# A minibinder against taurine dioxygenase

The target is taurine dioxygenase from *Halalkalibaculum roseum*, possibly a single domain of it: MLYDDAGFIKEFTDAASDSFSQFAERYEKYLLERNETEFRKAGHKIKPVALMIGVNEVVEEYEHAKKLLHNNEPDRKLRKSAEKIRNITEHVISELQDLQE

The starting binder has 94 residues: SRIRENIEEMLERMRAMVEDPENGGAVDAFVADFAEALADLDDLEDVEDVIEEFLDVFESVAEHNGAESNEEAVEVLEERFEEVFERLQERLEQ

This is the structural model for those sequences.
């Protein structure tokens, strides 16, 4: 039974921060490589965490980027998506760290 | 903060699923939330990946909680998320 909310929140925010850090790195790498298989794996791994903390913007941009790949859009649009994700994840990680104070 | 509120709500939902496993209301609420969030998935393999990652994340966090009945709570939640998976699978086959 879970009964130490403060401890649970601390452990969750640590795990979520690690998940978002890995996601941002893999997102940019595999999107720019147009490696859809690995790109989808990265998106699948972040979705549960993003839903739990209510950061739907991450999921929305990931779904948009999948369409960019399927439509064979130019690299410029892929880089713009990767930059947007990097900015969002840096903000999310900062907020998660603030919760631990 | 908004993120803290979402985390606290998720903890309450998980506790409800553990404390009253024969009351389908907690499971129904979870299925509704995940179905809405996963509505854009059109591949059964994607649904399985998402559910497996959710269980892995939850199990990792629960193990560090140090709570009594931690292993039992994890087992119950795994059964509930398998039930969620089955309901989502049925929707994809339609």
């Amino acid at each position: 039974m879970l009964y130490d909310d403060a401890g649970f929140i601390k452990e969750f925010t640590d795990a979520a921060s690690d998940s978002f850090s890995q996601f941002a790195e893999r997102y940019e790498k595999y999107l720019l490589e147009r490696n859809e298989t690995e790109f989808r794996k990265a998106g699948h791994k972040i979705k549960p965490v993003a839903l739990m903390i209510g950061v739907n913007e991450v999921v929305e941009e990931y779904e948009h980027a999948k369409k960019l790949l399927h439509n064979n859009e130019p690299d410029r649009k892929l880089r713009k998506s990767a930059e947007k994700i990097r900015n969002i994840t840096e903000h999310v990680i900062s907020e998660l760290q603030d919760l631990q104070e | 903060s908004r993120i803290r509120e979402n985390i606290e709500e998720m903890l309450e939902r998980m506790r409800a699923m553990v404390e009253d496993p024969e009351n389908g209301g907690a499971v129904d609420a979870f299925v509704a939330d995940f179905a809405e969030a996963l509505a854009d998935l059109d591949d059964l393999e994607d649904v399985e990946d998402v559910i497996e990652e959710f269980l892995d994340v939850f199990e990792s966090v629960a193990e560090h909680n140090g709570a009594e009945s931690n292993e039992e709570a994890v087992e119950v939640l795994e059964e509930r998320f398998e039930e969620v998976f089955e309901r989502l699978q049925e929707r994809l086959e339609q």

The site is largely helical, with a hydrophobic surface formed by target F8, F12, P48, L51, M52 and I53 and bordered by polar side chains. The binder covers it mainly with helices 1 and 3. Below, target residues are labelled as such, and all others belong to the binder.

Every structure and binding change here is a computational prediction, with nothing measured in the laboratory. Each trial mutates the incumbent, the best design so far.

## The surface around target P48 and M52

Trial 1 makes N6D, E53Q, N65D and S69K, which in this model appear to leave binding no better or worse. On helix 1, D6 loses the hydrogen bond to the backbone of target I53, while on helix 3, Q53 gains one to the backbone of target K45. These changes may offset each other. The start remains the incumbent.

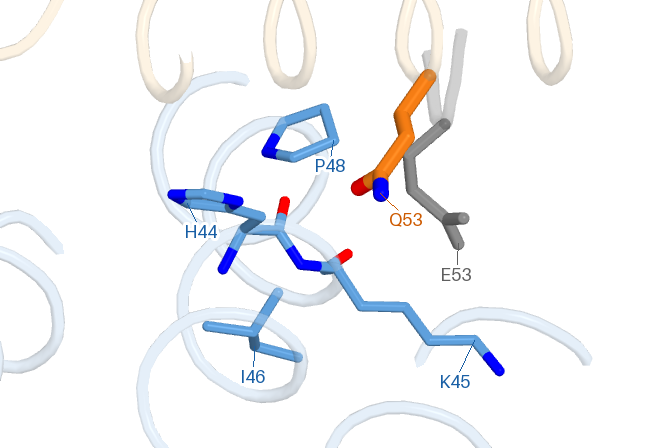
E53Q beside target K45 and P48, with the old side chain gray, the new one orange and target residues blue. Each close-up shows one of several predicted models, with close polar atoms joined by dashes; the text counts only contacts that most of the models share.

Trial 2 makes A37K and D49G, and as a result predicted affinity is neither gained nor lost. On helix 2, lysine rests against target L51 as alanine does, while G49 only grazes target H44. The pose shifts, bringing a salt bridge from D46 to target K66 but also placing D42 near the like charge of target E63. Neither mutation is kept.

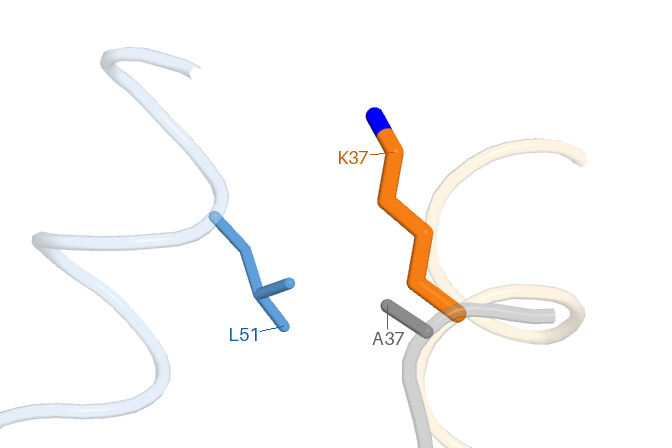
A37K beside target L51.

Trial 3 puts S1D and E53L on the binder, and predicted binding goes down. In the incumbent, terminal S1 brushes target L99 and E53 lies against target K45 and P48. The variant cannot be placed reliably, so contacts do not explain the loss.

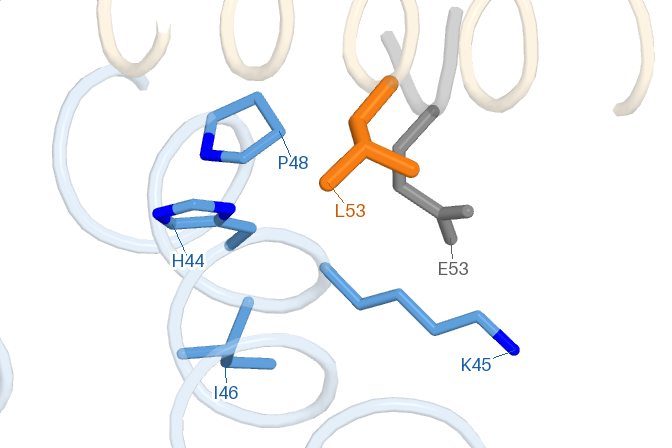
E53L with target H44, K45, I46 and P48.

Trial 4 engineers V18I, F54Y and E83R into the incumbent, tightening predicted binding. Only position 54, on helix 3, has steady contacts: phenylalanine meets target P48 and M52, whereas tyrosine keeps just the methionine. The pose shifts, bringing V57 onto target M52 and H64 onto target F8. This reseating may explain the gain, though no single mutation can be credited. All three are carried forward.

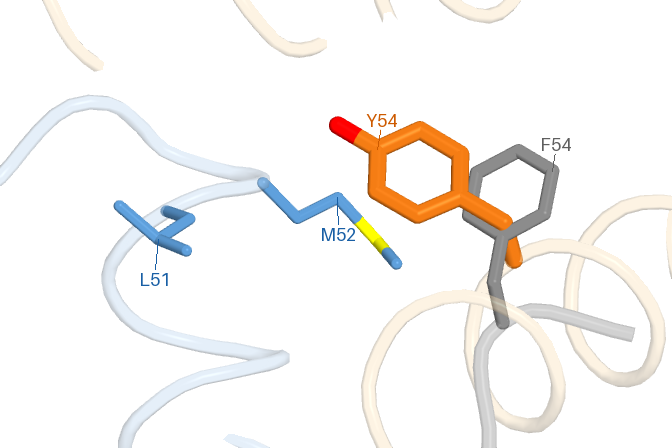
F54Y near target L51 and M52, with the old binder laid onto the new pose.

Trial 5 combines L11I, D49G, E53L and V61Y, and the consequence is greatly strengthened binding in the model. On helix 3, L53 adds target V49 to the glutamate's contacts with target P48 and M52, and G49 removes a nearby carboxylate. Y61 keeps valine's contact with target F8 and hydrogen-bonds to target D5. On helix 1, I11 meets target F8 and I9 as leucine does.

Less charge and fuller coverage plausibly suit this nonpolar surface. E53L also belongs to the losing pair in trial 3, so its companions or the pose seem to matter. This variant becomes the incumbent.

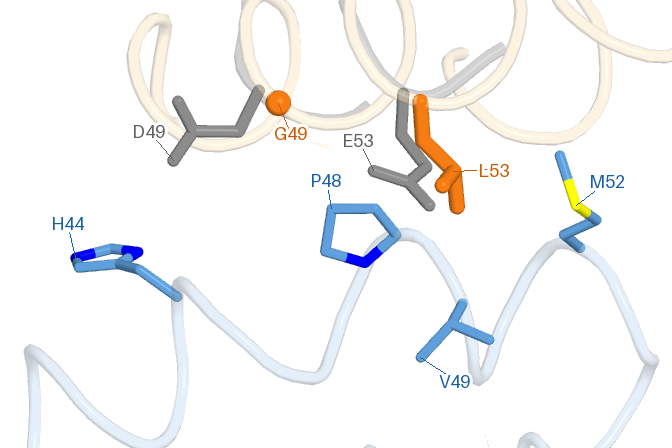
E53L and D49G with target H44, P48, V49 and M52.

## The polar borders

Trial 6, comprising R15L, E19R and E45S, is predicted to be strongly affinity-reducing. On helix 1, L15 gives up arginine's salt bridge to target D5, and R19 takes over that partner in place of the glutamate's hydrogen bond to target Y3. On helix 3, S45 leaves target H44. The pose shifts and N6 loses target I53, suggesting that the disturbance spreads across the site.

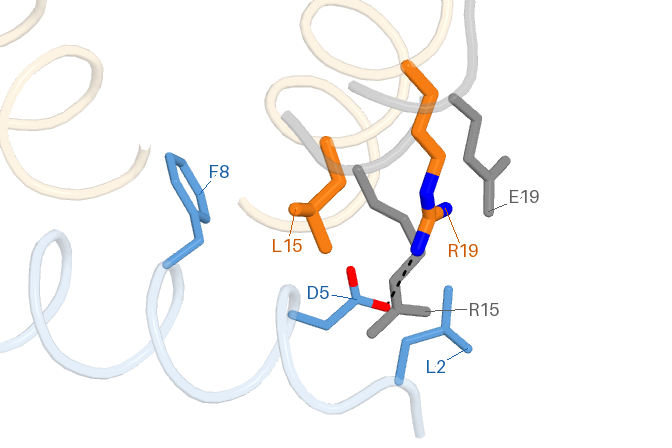
R15L and E19R near target L2, D5 and F8, with the old binder laid onto the new pose.

Trial 7 changes helix 3 with E45W, D46R, Y54F and S60T, which in this model appear to leave the binder worse at binding. D46 forms a salt bridge with target K47; arginine sets a like charge there, although it reaches target E63. T60 trades serine's hydrogen bond to target E11 for packing. W45 and F54 retain their partners, target H44 and M52, so the disrupted polar pairs are the likelier cause.

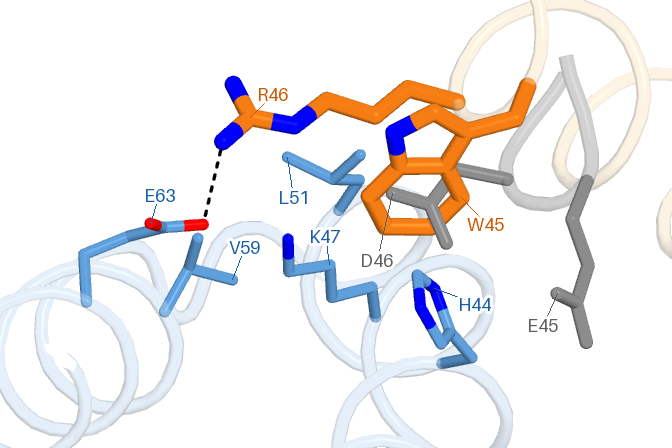
D46R and E45W with target H44, K47 and E63.

Trial 8 makes Y61A and H64Y, further along helix 3, and predicted affinity is lost as a result. A61 still touches target F8 but no longer reaches target D5. Y64 keeps histidine's hydrogen bond to target E11 and loses the one to target D4. M14 also leaves target F8, so thinner coverage of that ring may contribute.

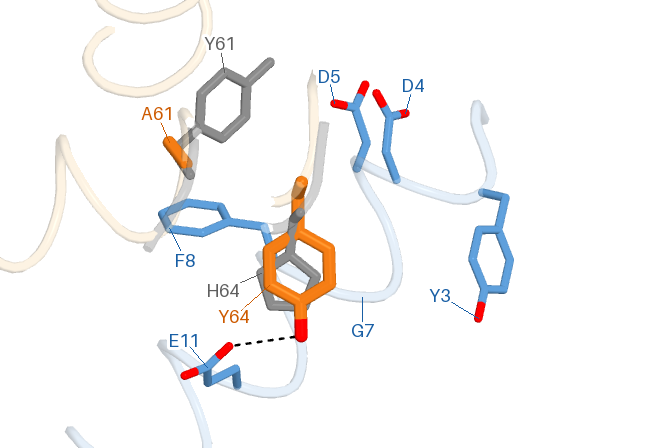
H64Y and Y61A with target D4, D5, F8 and E11.

## Helix 1 against target F12, I53 and L99

Trial 9 puts I7S and A37I on the binder, and modelled binding falls far below the incumbent's. I7 nestles against target F12 and I53, which the small, polar serine scarcely reaches. I37 makes firmer contact with target L51 than alanine does, so the loss more probably comes from the vacated hydrophobic space at position 7.

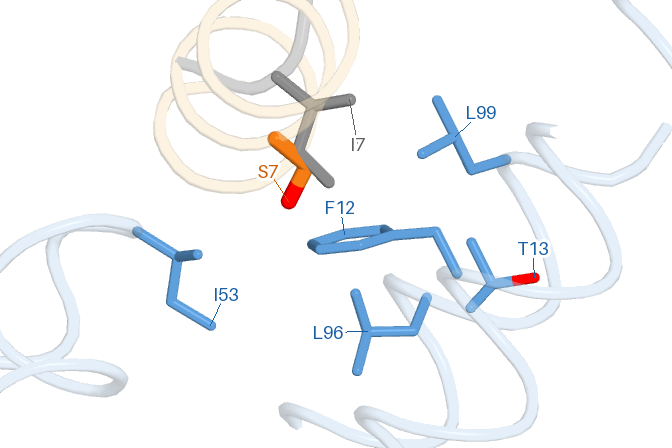
I7S among target F12, I53, L96 and L99.

Trial 10 engineers S1R and R4I into the binder's N-terminal end, loosening predicted binding. R1 loses serine's hydrogen bond to target E95 and, despite the opposite charges, forms no salt bridge. I4 lies on target L99 as arginine does. A short donor may fit position 1 better, although the mutations are not tested separately.

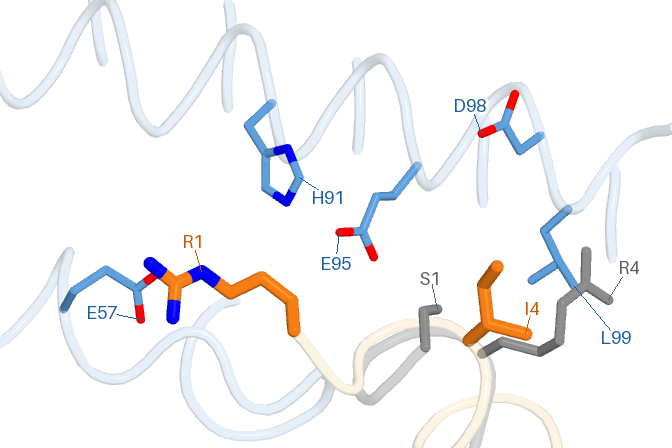
R4I and S1R with target E95, D98 and L99.

## The hydrophobic centre and the target's N-terminal segment

Trial 11 makes L53Y and H64N on helix 3, and the predicted consequence is preserved binding. Y53 covers target P48, V49 and M52 just as leucine does. N64 drops histidine's contacts with target D4 and G7 but retains target F8 and the hydrogen bond to target E11. Both positions seem to allow some latitude, and the incumbent stays.

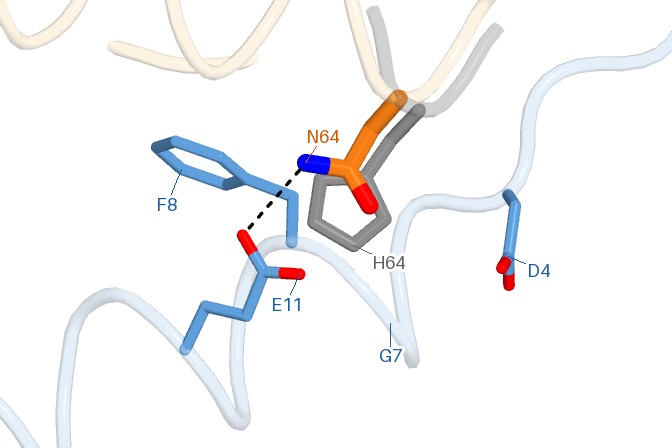
H64N with target D4, G7, F8 and E11.

Trial 12, pairing Y61L with H64N, is affinity-neutral in the model and is not adopted. L61 stays on target F8 without tyrosine's hydrogen bond to target D5, while N64 bonds to the backbone of target D4 and leaves target E11. Set beside the alanine variant, this suggests that nonpolar bulk matters more at position 61 than the hydroxyl.

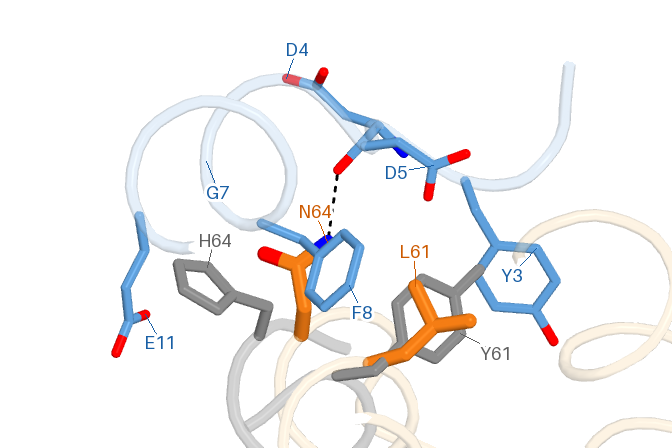
H64N and Y61L with target D4, D5, F8 and E11.

Trial 13 puts R15A, Y54M and N65D on the binder, and predicted binding is flat, leaving the incumbent in place. A15 loses the salt bridge to target D5, D65 loses the backbone hydrogen bond to target D4, and both leave target Y3. M54 replaces tyrosine against target M52. These border contacts appear dispensable, so losing R15 is unlikely to explain trial 6 by itself.

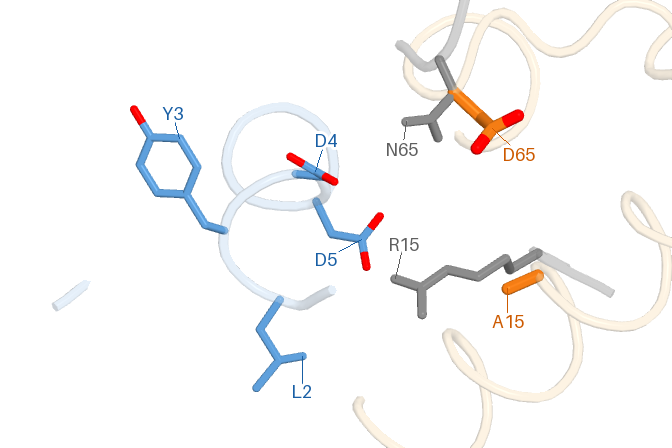
N65D and R15A with target Y3, D4 and D5.

Trial 14 makes R15F, E19Y, V50W and Y54L, which in this model appear to leave the binder far worse at binding. In the incumbent, R15 and E19 engage target Y3, while V50 and Y54 on helix 3 meet target P48 and M52. Tryptophan might crowd the proline, but the variant has no dependable pose from which to judge.

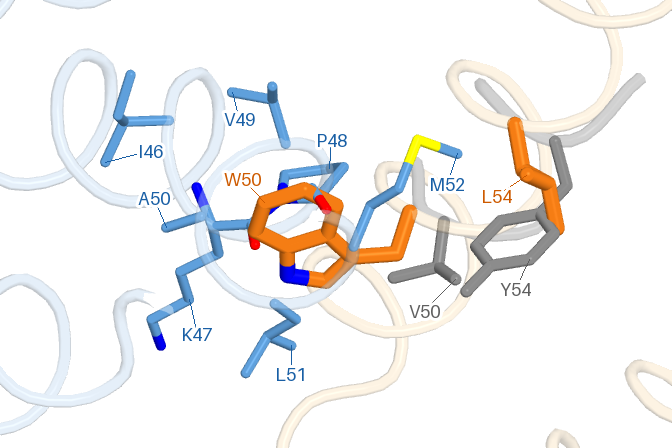
V50W and Y54L near target P48 and M52, with the variant laid onto the incumbent's pose.

Trial 15 makes R13L and Y61F, and predicted affinity is gained as a result. Position 13, on helix 1, has no steady target contact before or after. F61 keeps an aromatic ring against target F8 while giving up target D5, and I7 gains target L99. The hydroxyl again seems unnecessary, but the contacts do not settle which mutation helps. Both are carried forward.

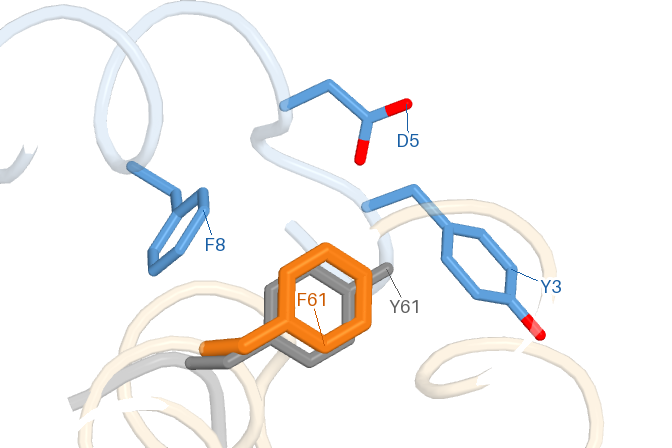
Y61F with target Y3, D5 and F8.

Trial 16 engineers I7H, Y54R and N65M into the new incumbent, loosening predicted binding. H7 retains target F12 and L99 but loses target I53. R54 still lies against target M52, and M65 exchanges a backbone hydrogen bond for packing on target D4 and D5. Histidine at 7 and a charge at 54 probably suit their hydrophobic partners poorly.

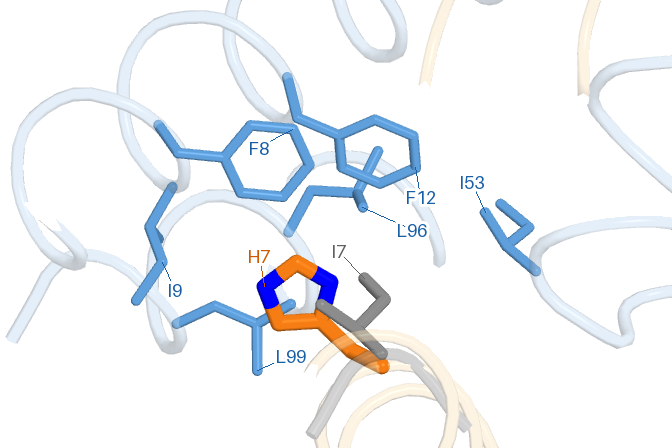
I7H among target F12, I53, L96 and L99.

## The interface as a whole

The best design, from trial 15, is predicted to bind far better than the start: SRIRENIEEMIELMRAMIEDPENGGAVDAFVADFAEALADLDDLEDVEGVIELYLDVFESFAEHNGAESNEEAVEVLEERFERVFERLQERLEQ

It carries L11I, R13L, V18I, D49G, E53L, F54Y, V61F and E83R.

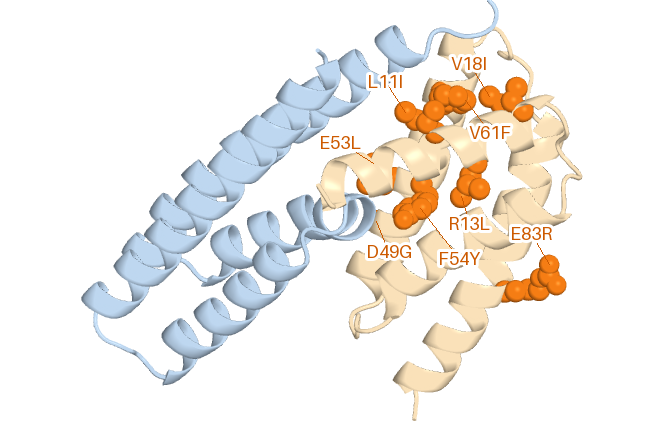
The final complex, with the target pale blue, the binder pale orange and side chains that differ from the start as orange spheres.

Because every trial combines mutations, preferences at single positions remain inferences. The predictions favor a continuous hydrophobic face across helices 1 and 3. Isoleucine at 7 meets target F12 and I53, while I11, M14, V57 and a sizeable nonpolar residue at 61, phenylalanine in the best design, surround target F8. Leucine or tyrosine at 53 and tyrosine or methionine at 54 cover target M52, with V50 on target P48.

At the borders, the predictions favor keeping serine at 1 for target E95 and aspartate at 46 for target K47, while allowing some freedom at 15, 64 and 65. They argue against polar residues at 7, positive charge at 46 or 54, alanine at 61 and, less certainly, great bulk at 50 or replacing 15 and 19 together.